# Reading a minibinder's interface with ribosomal RNA small subunit methyltransferase A

The surface this binder covers is a mostly helical patch on ribosomal RNA small subunit methyltransferase A from Armatimonadota, where hydrophobic and charged side chains lie close together. The binder is a helical minibinder of 80 residues.

Target sequence: MGTPEGQGTHLSRASIIALLVDLHEPRALRAFLSRHGYSPQKSLGQHFLCSKRVSRAIATALQGMKGALEIGPGPGALTSLLCEVCESVEAIELDARAESALSESAPCAKVTLGDALSVDWAEILERLPRPRAIVSNLPYLITGPLLGRVEGHALRIDLAVLMMQAEVADRVRAAAGDSARGALSVTMQCLFCIEKVVEAPPGCFVPPPKVQSTVLKLTPRKHVDWVRAAEIKRLSHLGFRQPRKTLLNNLSLQYSKSAVAEAIEEVKLAASVRPHQLELEHWELLVRRLSGS

Starting binder sequence: SRFNARSPEDKDDIADLVYRLQSIVVSAEGRITGIDDAAADGSDDSPPQREIRRELMKIRANTEVALAAALRIDRIMRAL

This is the structural model for those sequences.
Amino acid sequence: MGTPEGQGTHLSRASIIALLVDLHEPRALRAFLSRHGYSPQKSLGQHFLCSKRVSRAIATALQGMKGALEIGPGPGALTSLLCEVCESVEAIELDARAESALSESAPCAKVTLGDALSVDWAEILERLPRPRAIVSNLPYLITGPLLGRVEGHALRIDLAVLMMQAEVADRVRAAAGDSARGALSVTMQCLFCIEKVVEAPPGCFVPPPKVQSTVLKLTPRKHVDWVRAAEIKRLSHLGFRQPRKTLLNNLSLQYSKSAVAEAIEEVKLAASVRPHQLELEHWELLVRRLSGS
Amino acid sequence: SRFNARSPEDKDDIADLVYRLQSIVVSAEGRITGIDDAAADGSDDSPPQREIRRELMKIRANTEVALAAALRIDRIMRAL
Repeated sequence: MGTPEGQGTHLSRASIIALLVDLHEPRALRAFLSRHGYSPQKSLGQHFLCSKRVSRAIATALQGMKGALEIGPGPGALTSLLCEVCESVEAIELDARAESALSESAPCAKVTLGDALSVDWAEILERLPRPRAIVSNLPYLITGPLLGRVEGHALRIDLAVLMMQAEVADRVRAAAGDSARGALSVTMQCLFCIEKVVEAPPGCFVPPPKVQSTVLKLTPRKHVDWVRAAEIKRLSHLGFRQPRKTLLNNLSLQYSKSAVAEAIEEVKLAASVRPHQLELEHWELLVRRLSGS
Repeated sequence: SRFNARSPEDKDDIADLVYRLQSIVVSAEGRITGIDDAAADGSDDSPPQREIRRELMKIRANTEVALAAALRIDRIMRAL
């Protein structure tokens, strides 16, 4: 018994699902969520990305990546696109209700049910092919801790593409002199080159959040001196402890005031300089001058 | 896999460990500072917060010991 001749129009299950359900269209996404019993929970801060424009911008930023780890895929709208870009996709999802949704929307992805703040990211990243990325629509309630985890895995990735509240993105990218600049700015910029990819207004989400989001592309810097980066992290966190106080006052909490004053002068900064006014190069020079103290 | 003090990959692993241990110290110090500031302001000085502070102090102390050891390994490896 002969089988019918194969046609050039046979689509994979993932492609067929994409044609039948457009998870980037709000009405279709709401119907999909309802079908899987997966309504967004306010207590989890769930705002599911629902924008073809933003999702495409994220996928474009990921071109050339072979592996991806997605943090918090939710219903899998972005996850299904990652599977088209990458050879291997893994995800960490806290909400067990997402399991049935992801089995339909992104069967290509290997899903670990667990808390992204507890799961061993290194174990997952090590089995993903390079070049590999971390991708996330960061849950707003835990954005700070998740950024810290991305930072701690900078050696294990070639790229991070992260969506966050616009105010947080402003802090991450804040240049010297910007009032938004803090320890987060210095430590992230020490490890990554940071580029804005796209902005996502509240209408890009289901349900809409109250504030705008920004997608950032973080590229690990080459040839990082990790011991020096660790020193900069500790010094900058000290320097920003009291953000309205001078750098001299903040660093004097742990270093002799005369040693700090001398270091500030040697680096060609004003005695009254405030921590947000320092370039990365200033932090590096201060570390060198204070390491012997 | 197997540790090799002269391998460039092993040196990067130790430097990464130094960075991660330092990050834990910084996090613990920040949280301790937050608890101390809240207590000084009178806004929060509860028995659970004092207990959390004590555990954070232990985390910082033990991590500092590990950090010192990692820094010593890094120095030894750079001398090879």

Every structure and effect described here comes from a computer prediction, with nothing measured at the bench. Each mutant is made from the current lead, meaning the best design so far, and compared with it. The first lead is the starting design, which the prediction cannot place reliably on the target.

1. Does V18I make this a weaker binder of the target? Yes, it is predicted to be weaker. The mutation adds one carbon to a branched hydrophobic side chain in the binder's first helix. Neither version has a dependable position on the target, so there are no contacts to explain the difference. Val18 stays.

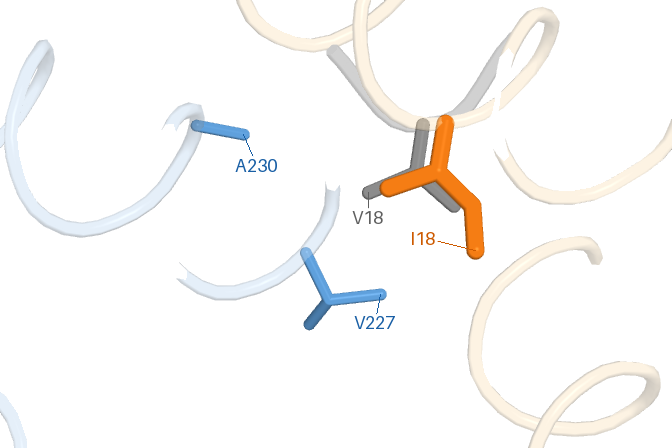
The V18I site, with the old side chain in gray, the new one in orange and target residues Val227 and Ala230 in blue. In every panel, a dashed line is a polar contact in that particular model; a bond that most other predictions lack is treated as absent in the text.

2. What does Y19R do to the strength of the complex? It weakens it in the prediction. An aromatic ring in the first helix gives way to a flexible, positively charged side chain. Again, neither design settles convincingly on the target, which leaves the structural cause open. The starting design remains the current lead.

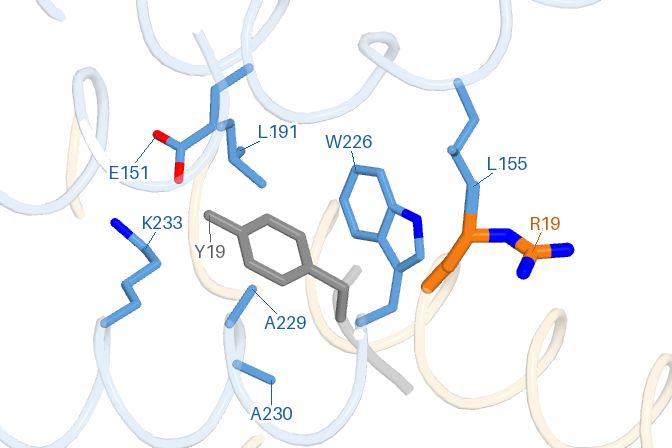
Y19R shown with target residues including Glu151, Leu191, Trp226 and Lys233.

3. Is the D12E mutant going to bind the target worse? No, it is predicted to bind far better. With this mutation in the first helix, the binder takes up a well-defined position, and its Glu12 rests against the target's Leu155. Both acids carry the same charge, so the likely benefit is the extra methylene, which adds reach and a little nonpolar surface to meet the leucine. D12E is carried forward.

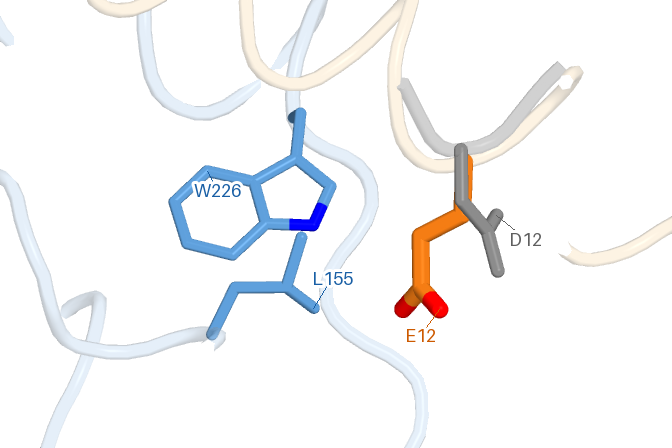
D12E beside the target's Leu155 and Trp226.

4. Does A15L leave binding intact? No, it badly impairs predicted binding. In the current lead, Ala15 of the first helix lies against the target's Trp226, and with leucine there the binder can no longer be placed with confidence. A methyl group seems to fit where a larger side chain would hold the helix away. Ala15 stays.

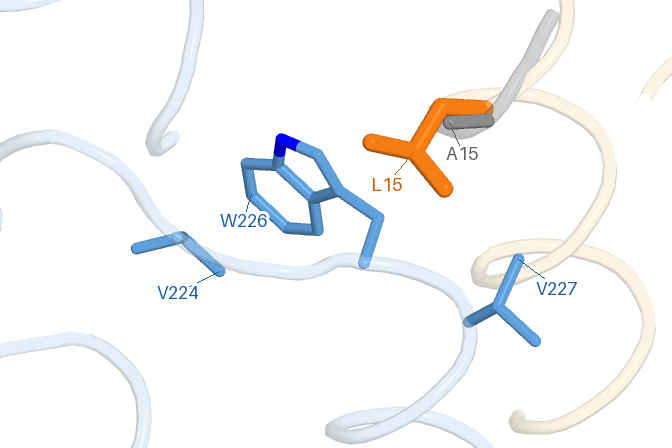
The A15L mutant laid onto the earlier design's pose, near target residues Val224, Trp226 and Val227.

5. Might D13Q make the binder weaker? It is in fact predicted to be stronger. This first-helix position only grazes the target's Leu155, whether it holds aspartate or glutamine, so the contacts do not explain the gain. Removing a negative charge, or glutamine's greater liking for helices, may contribute. D13Q joins D12E in the current lead.

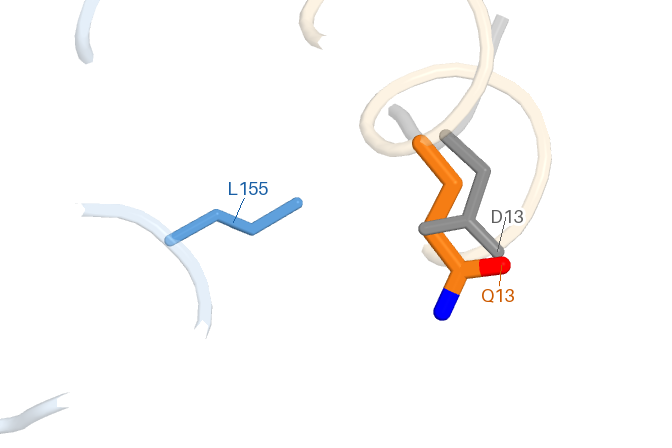
D13Q next to the target's Leu155.

6. How does Y19W affect the strength of the complex? It greatly weakens the modelled complex. In the current lead, the binder's Tyr19 hydrogen bonds to the target's Glu151 and nestles among that residue, Leu191, Trp226, Ala229, Ala230 and Lys233. The tryptophan mutant has no reliable placement. Since arginine also fares worse in the starting design, the site probably suits both the size of tyrosine's ring and the position of its hydroxyl. Tyr19 is kept.

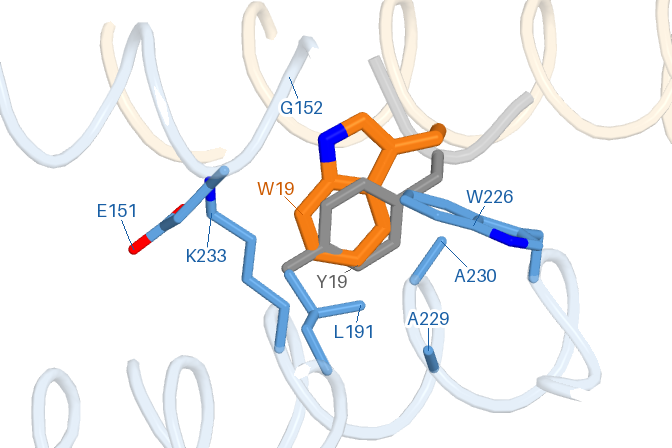
Y19W among target residues including Glu151, Leu191, Trp226 and Lys233.

7. Will the A15V mutant bind the target worse? Yes, far worse by prediction. The fit of the binder's Ala15 against the target's Trp226 gives way to an uncertain arrangement of the two proteins. Valine is smaller than leucine, but apparently still too large here, and its branching next to the backbone is also less welcome in a helix. The current lead is unchanged.

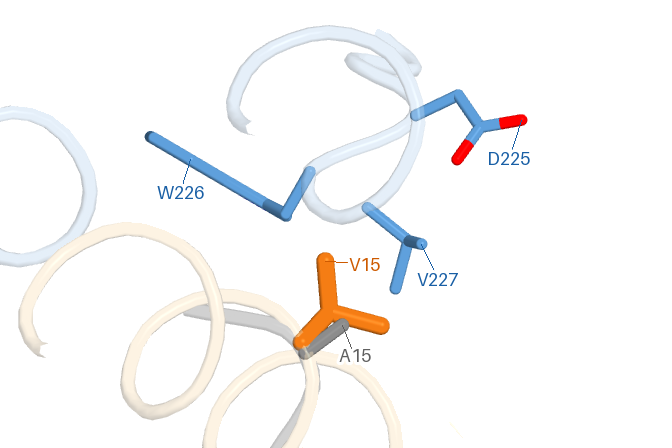
The A15V mutant superimposed on the earlier design's pose, with target residues Asp225, Trp226 and Val227.

8. Is binding preserved with V25Y? No, predicted binding falls sharply. Val25, in the binder's first helix, only brushes the target's Arg234, yet with tyrosine the prediction finds no dependable way to seat the binder. A light contact need not mean spare room, and the ring may be too bulky, although the contacts do not establish this. Val25 stays.

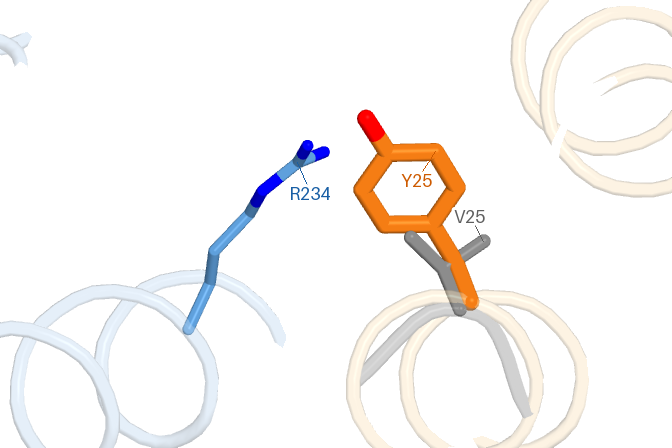
The V25Y mutant laid onto the earlier design's pose, beside the target's Arg234.

9. Would T33W give a weaker binder? Yes, it is expected to be much weaker. Thr33 lies farther along the first helix and makes only glancing contact with the target's Arg241. Tryptophan can stack against arginine in principle, but this mutant loses its defined position on the target, perhaps because the large ring cannot be accommodated. Thr33 is retained.

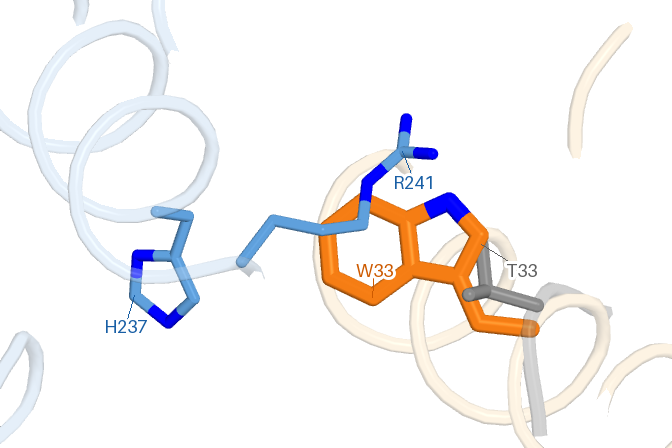
The T33W mutant overlaid on the earlier design's pose, with the target's His237 and Arg241.

10. What happens to the strength of the complex with E12S? It drops steeply in the prediction. The binder's Glu12 lies against the target's Leu155, whereas serine scarcely reaches it. Serine and aspartate are both shorter than glutamate and both do far worse, which suggests that length matters here and that negative charge alone is insufficient. Glu12 stays.

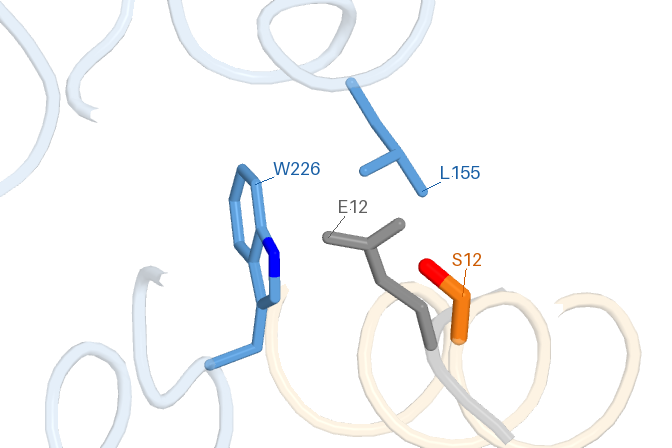
E12S with target residues Leu155 and Trp226.

11. Is the R78N mutant going to bind worse? Yes, it is predicted to. Arg78, in the binder's second helix, forms a salt bridge with Asp225 in a target loop, while the shorter, neutral asparagine makes no lasting contact. The binder's Leu71 gains a contact with the target's Val227, but that apparently does not make up for the lost charge pair. Arg78 is kept.

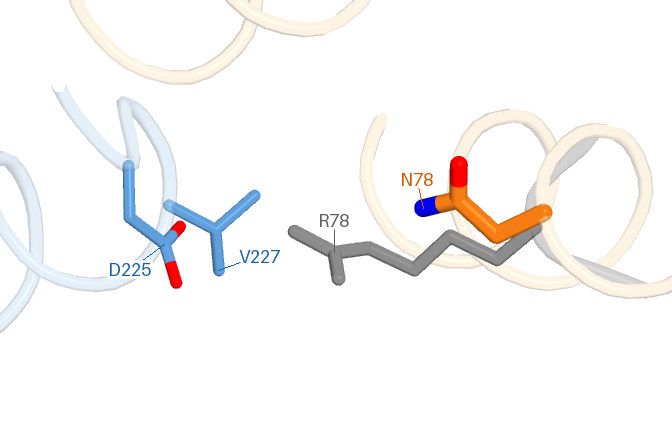
R78N with the target's Asp225 and Val227.

12. Does D16F leave binding intact? Yes, and it greatly improves predicted binding. Asp16 in the first helix touches the target's Leu155 and forms a salt bridge with its Arg156. Phenylalanine gives up that bridge and settles against the target's Gly152, Leu155 and Trp226. Elsewhere, the binder's Glu12 gains a hydrogen bond to Trp226, and its Arg20 no longer sits close to the like-charged Arg156. Covering this nonpolar patch, together with those adjustments, seems to be worth more than the salt bridge. D16F is carried forward with D12E and D13Q.

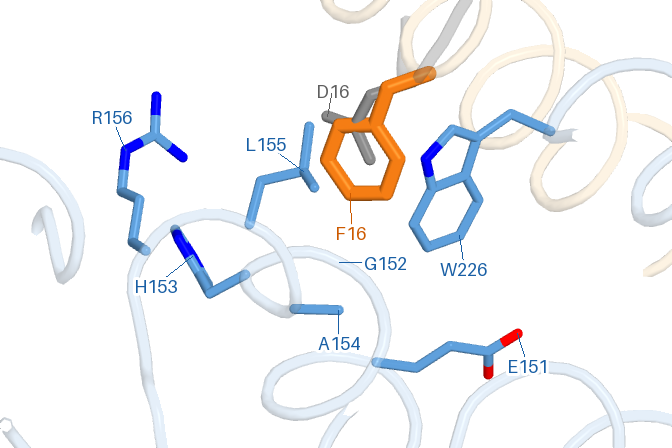
D16F with target residues including Gly152, Leu155, Arg156 and Trp226.

13. Does G30E make the binder any weaker? No, the two are predicted to be about equivalent. Gly30 in the first helix has no consistent contact with the target, while glutamate leans on the target's His237 and hydrogen bonds to it. The cost of taking a flexible, charged group out of water may cancel that gain. The current lead keeps Gly30.

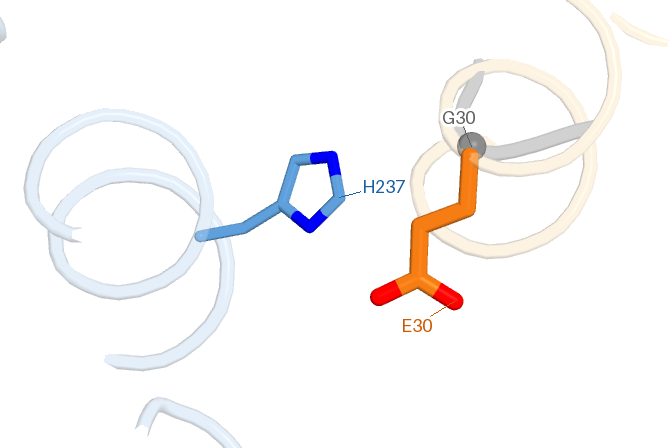
G30E beside the target's His237.

14. What does T33N do to the strength of the complex? Nothing notable, according to the prediction. Asparagine sits more fully against the target's Arg241 than the binder's Thr33 does, with no evident benefit. Taken with the tryptophan result, this suggests a position that accepts small polar residues but not great bulk. The mutation is not carried forward.

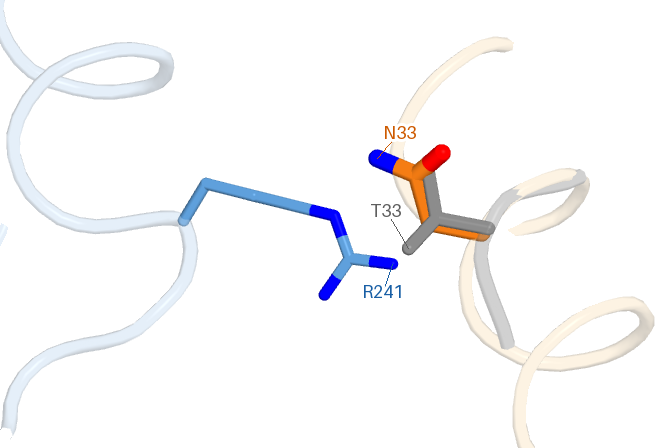
T33N next to the target's Arg241.

15. Will the A15W mutant bind the target less well? Yes, its computed binding is far worse. In the current lead, the binder's Ala15 lightly touches the target's Trp226 and Val227, and with tryptophan no trustworthy arrangement remains. Leucine, valine and tryptophan all point to the same inference, that the helix passes too close to the target here for a larger side chain. Ala15 stays.

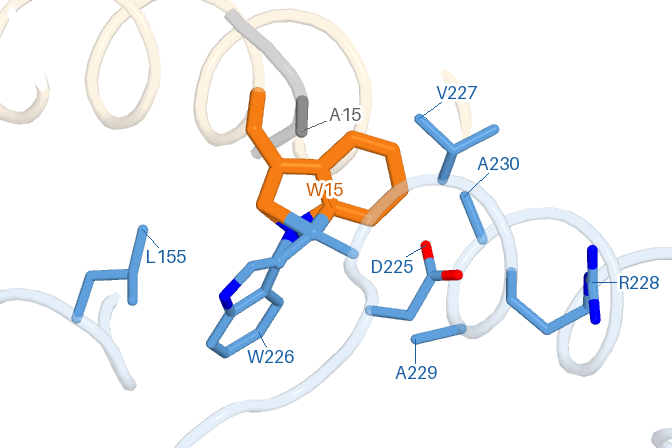
A15W with target residues including Leu155, Asp225, Trp226 and Val227.

16. Does binding hold up with F16L? No, predicted binding is impaired. Leucine keeps the contacts that the binder's Phe16 makes with the target's Leu155 and Trp226, but misses Gly152. The binder's Glu12 loses its hydrogen bond to Trp226, and its Tyr19 stops resting against the target's Glu151 while gaining a hydrogen bond to Lys233. The binder's Arg20 gains a hydrogen bond to the backbone of Gly152, but is again close to the target's positive Arg156. The broad ring probably fills this patch better and keeps its neighbours better placed. Phe16 is retained.

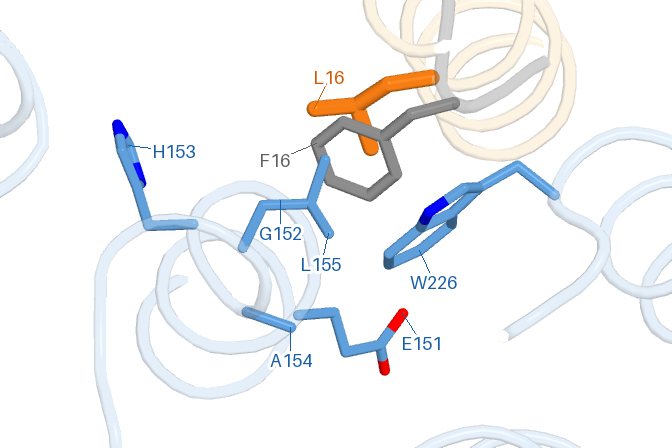
F16L with target residues including Glu151, Gly152, Leu155 and Trp226.

The best design of the series carries D12E, D13Q and D16F. It is predicted to bind far better than the starting design, and its interface is modelled with confidence.

Final binder sequence: SRFNARSPEDKEQIAFLVYRLQSIVVSAEGRITGIDDAAADGSDDSPPQREIRRELMKIRANTEVALAAALRIDRIMRAL

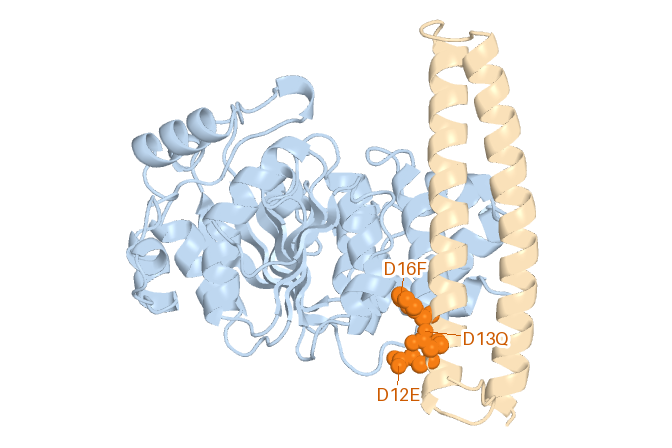
The whole final complex, with the target in pale blue, the binder in pale orange and the side chains that differ from the start as orange spheres.

So what does this target want from a binder? The predictions favor a helix laid across the target's Leu155 and Trp226. Binder position 12 does best with the reach of glutamate, and position 16 with a phenylalanine ring that covers both residues and Gly152. Position 19 favors tyrosine, which fits the neighbouring site and hydrogen bonds to the target's Glu151. From the second helix, arginine at position 78 supplies a useful salt bridge to the target's Asp225. Glutamine is preferred to aspartate at binder position 13, for reasons the contacts leave unclear.

Other residues of the first helix extend the modelled interface. Val18 meets the target's Val227, Gln22 its Ala230 and Arg234, and Val26 its Lys233 and His237, while the binder's Ser23 hydrogen bonds to that same lysine. Of these, only position 18 is varied here, and valine beats isoleucine in the starting design.

The predictions argue against anything larger than alanine at binder position 15, tyrosine at 25, tryptophan at 33, arginine or tryptophan at 19, and shorter side chains at 12 or 78. Extra polar contacts from positions 30 and 33 to the target's His237 and Arg241 are tolerated, but add little to predicted binding.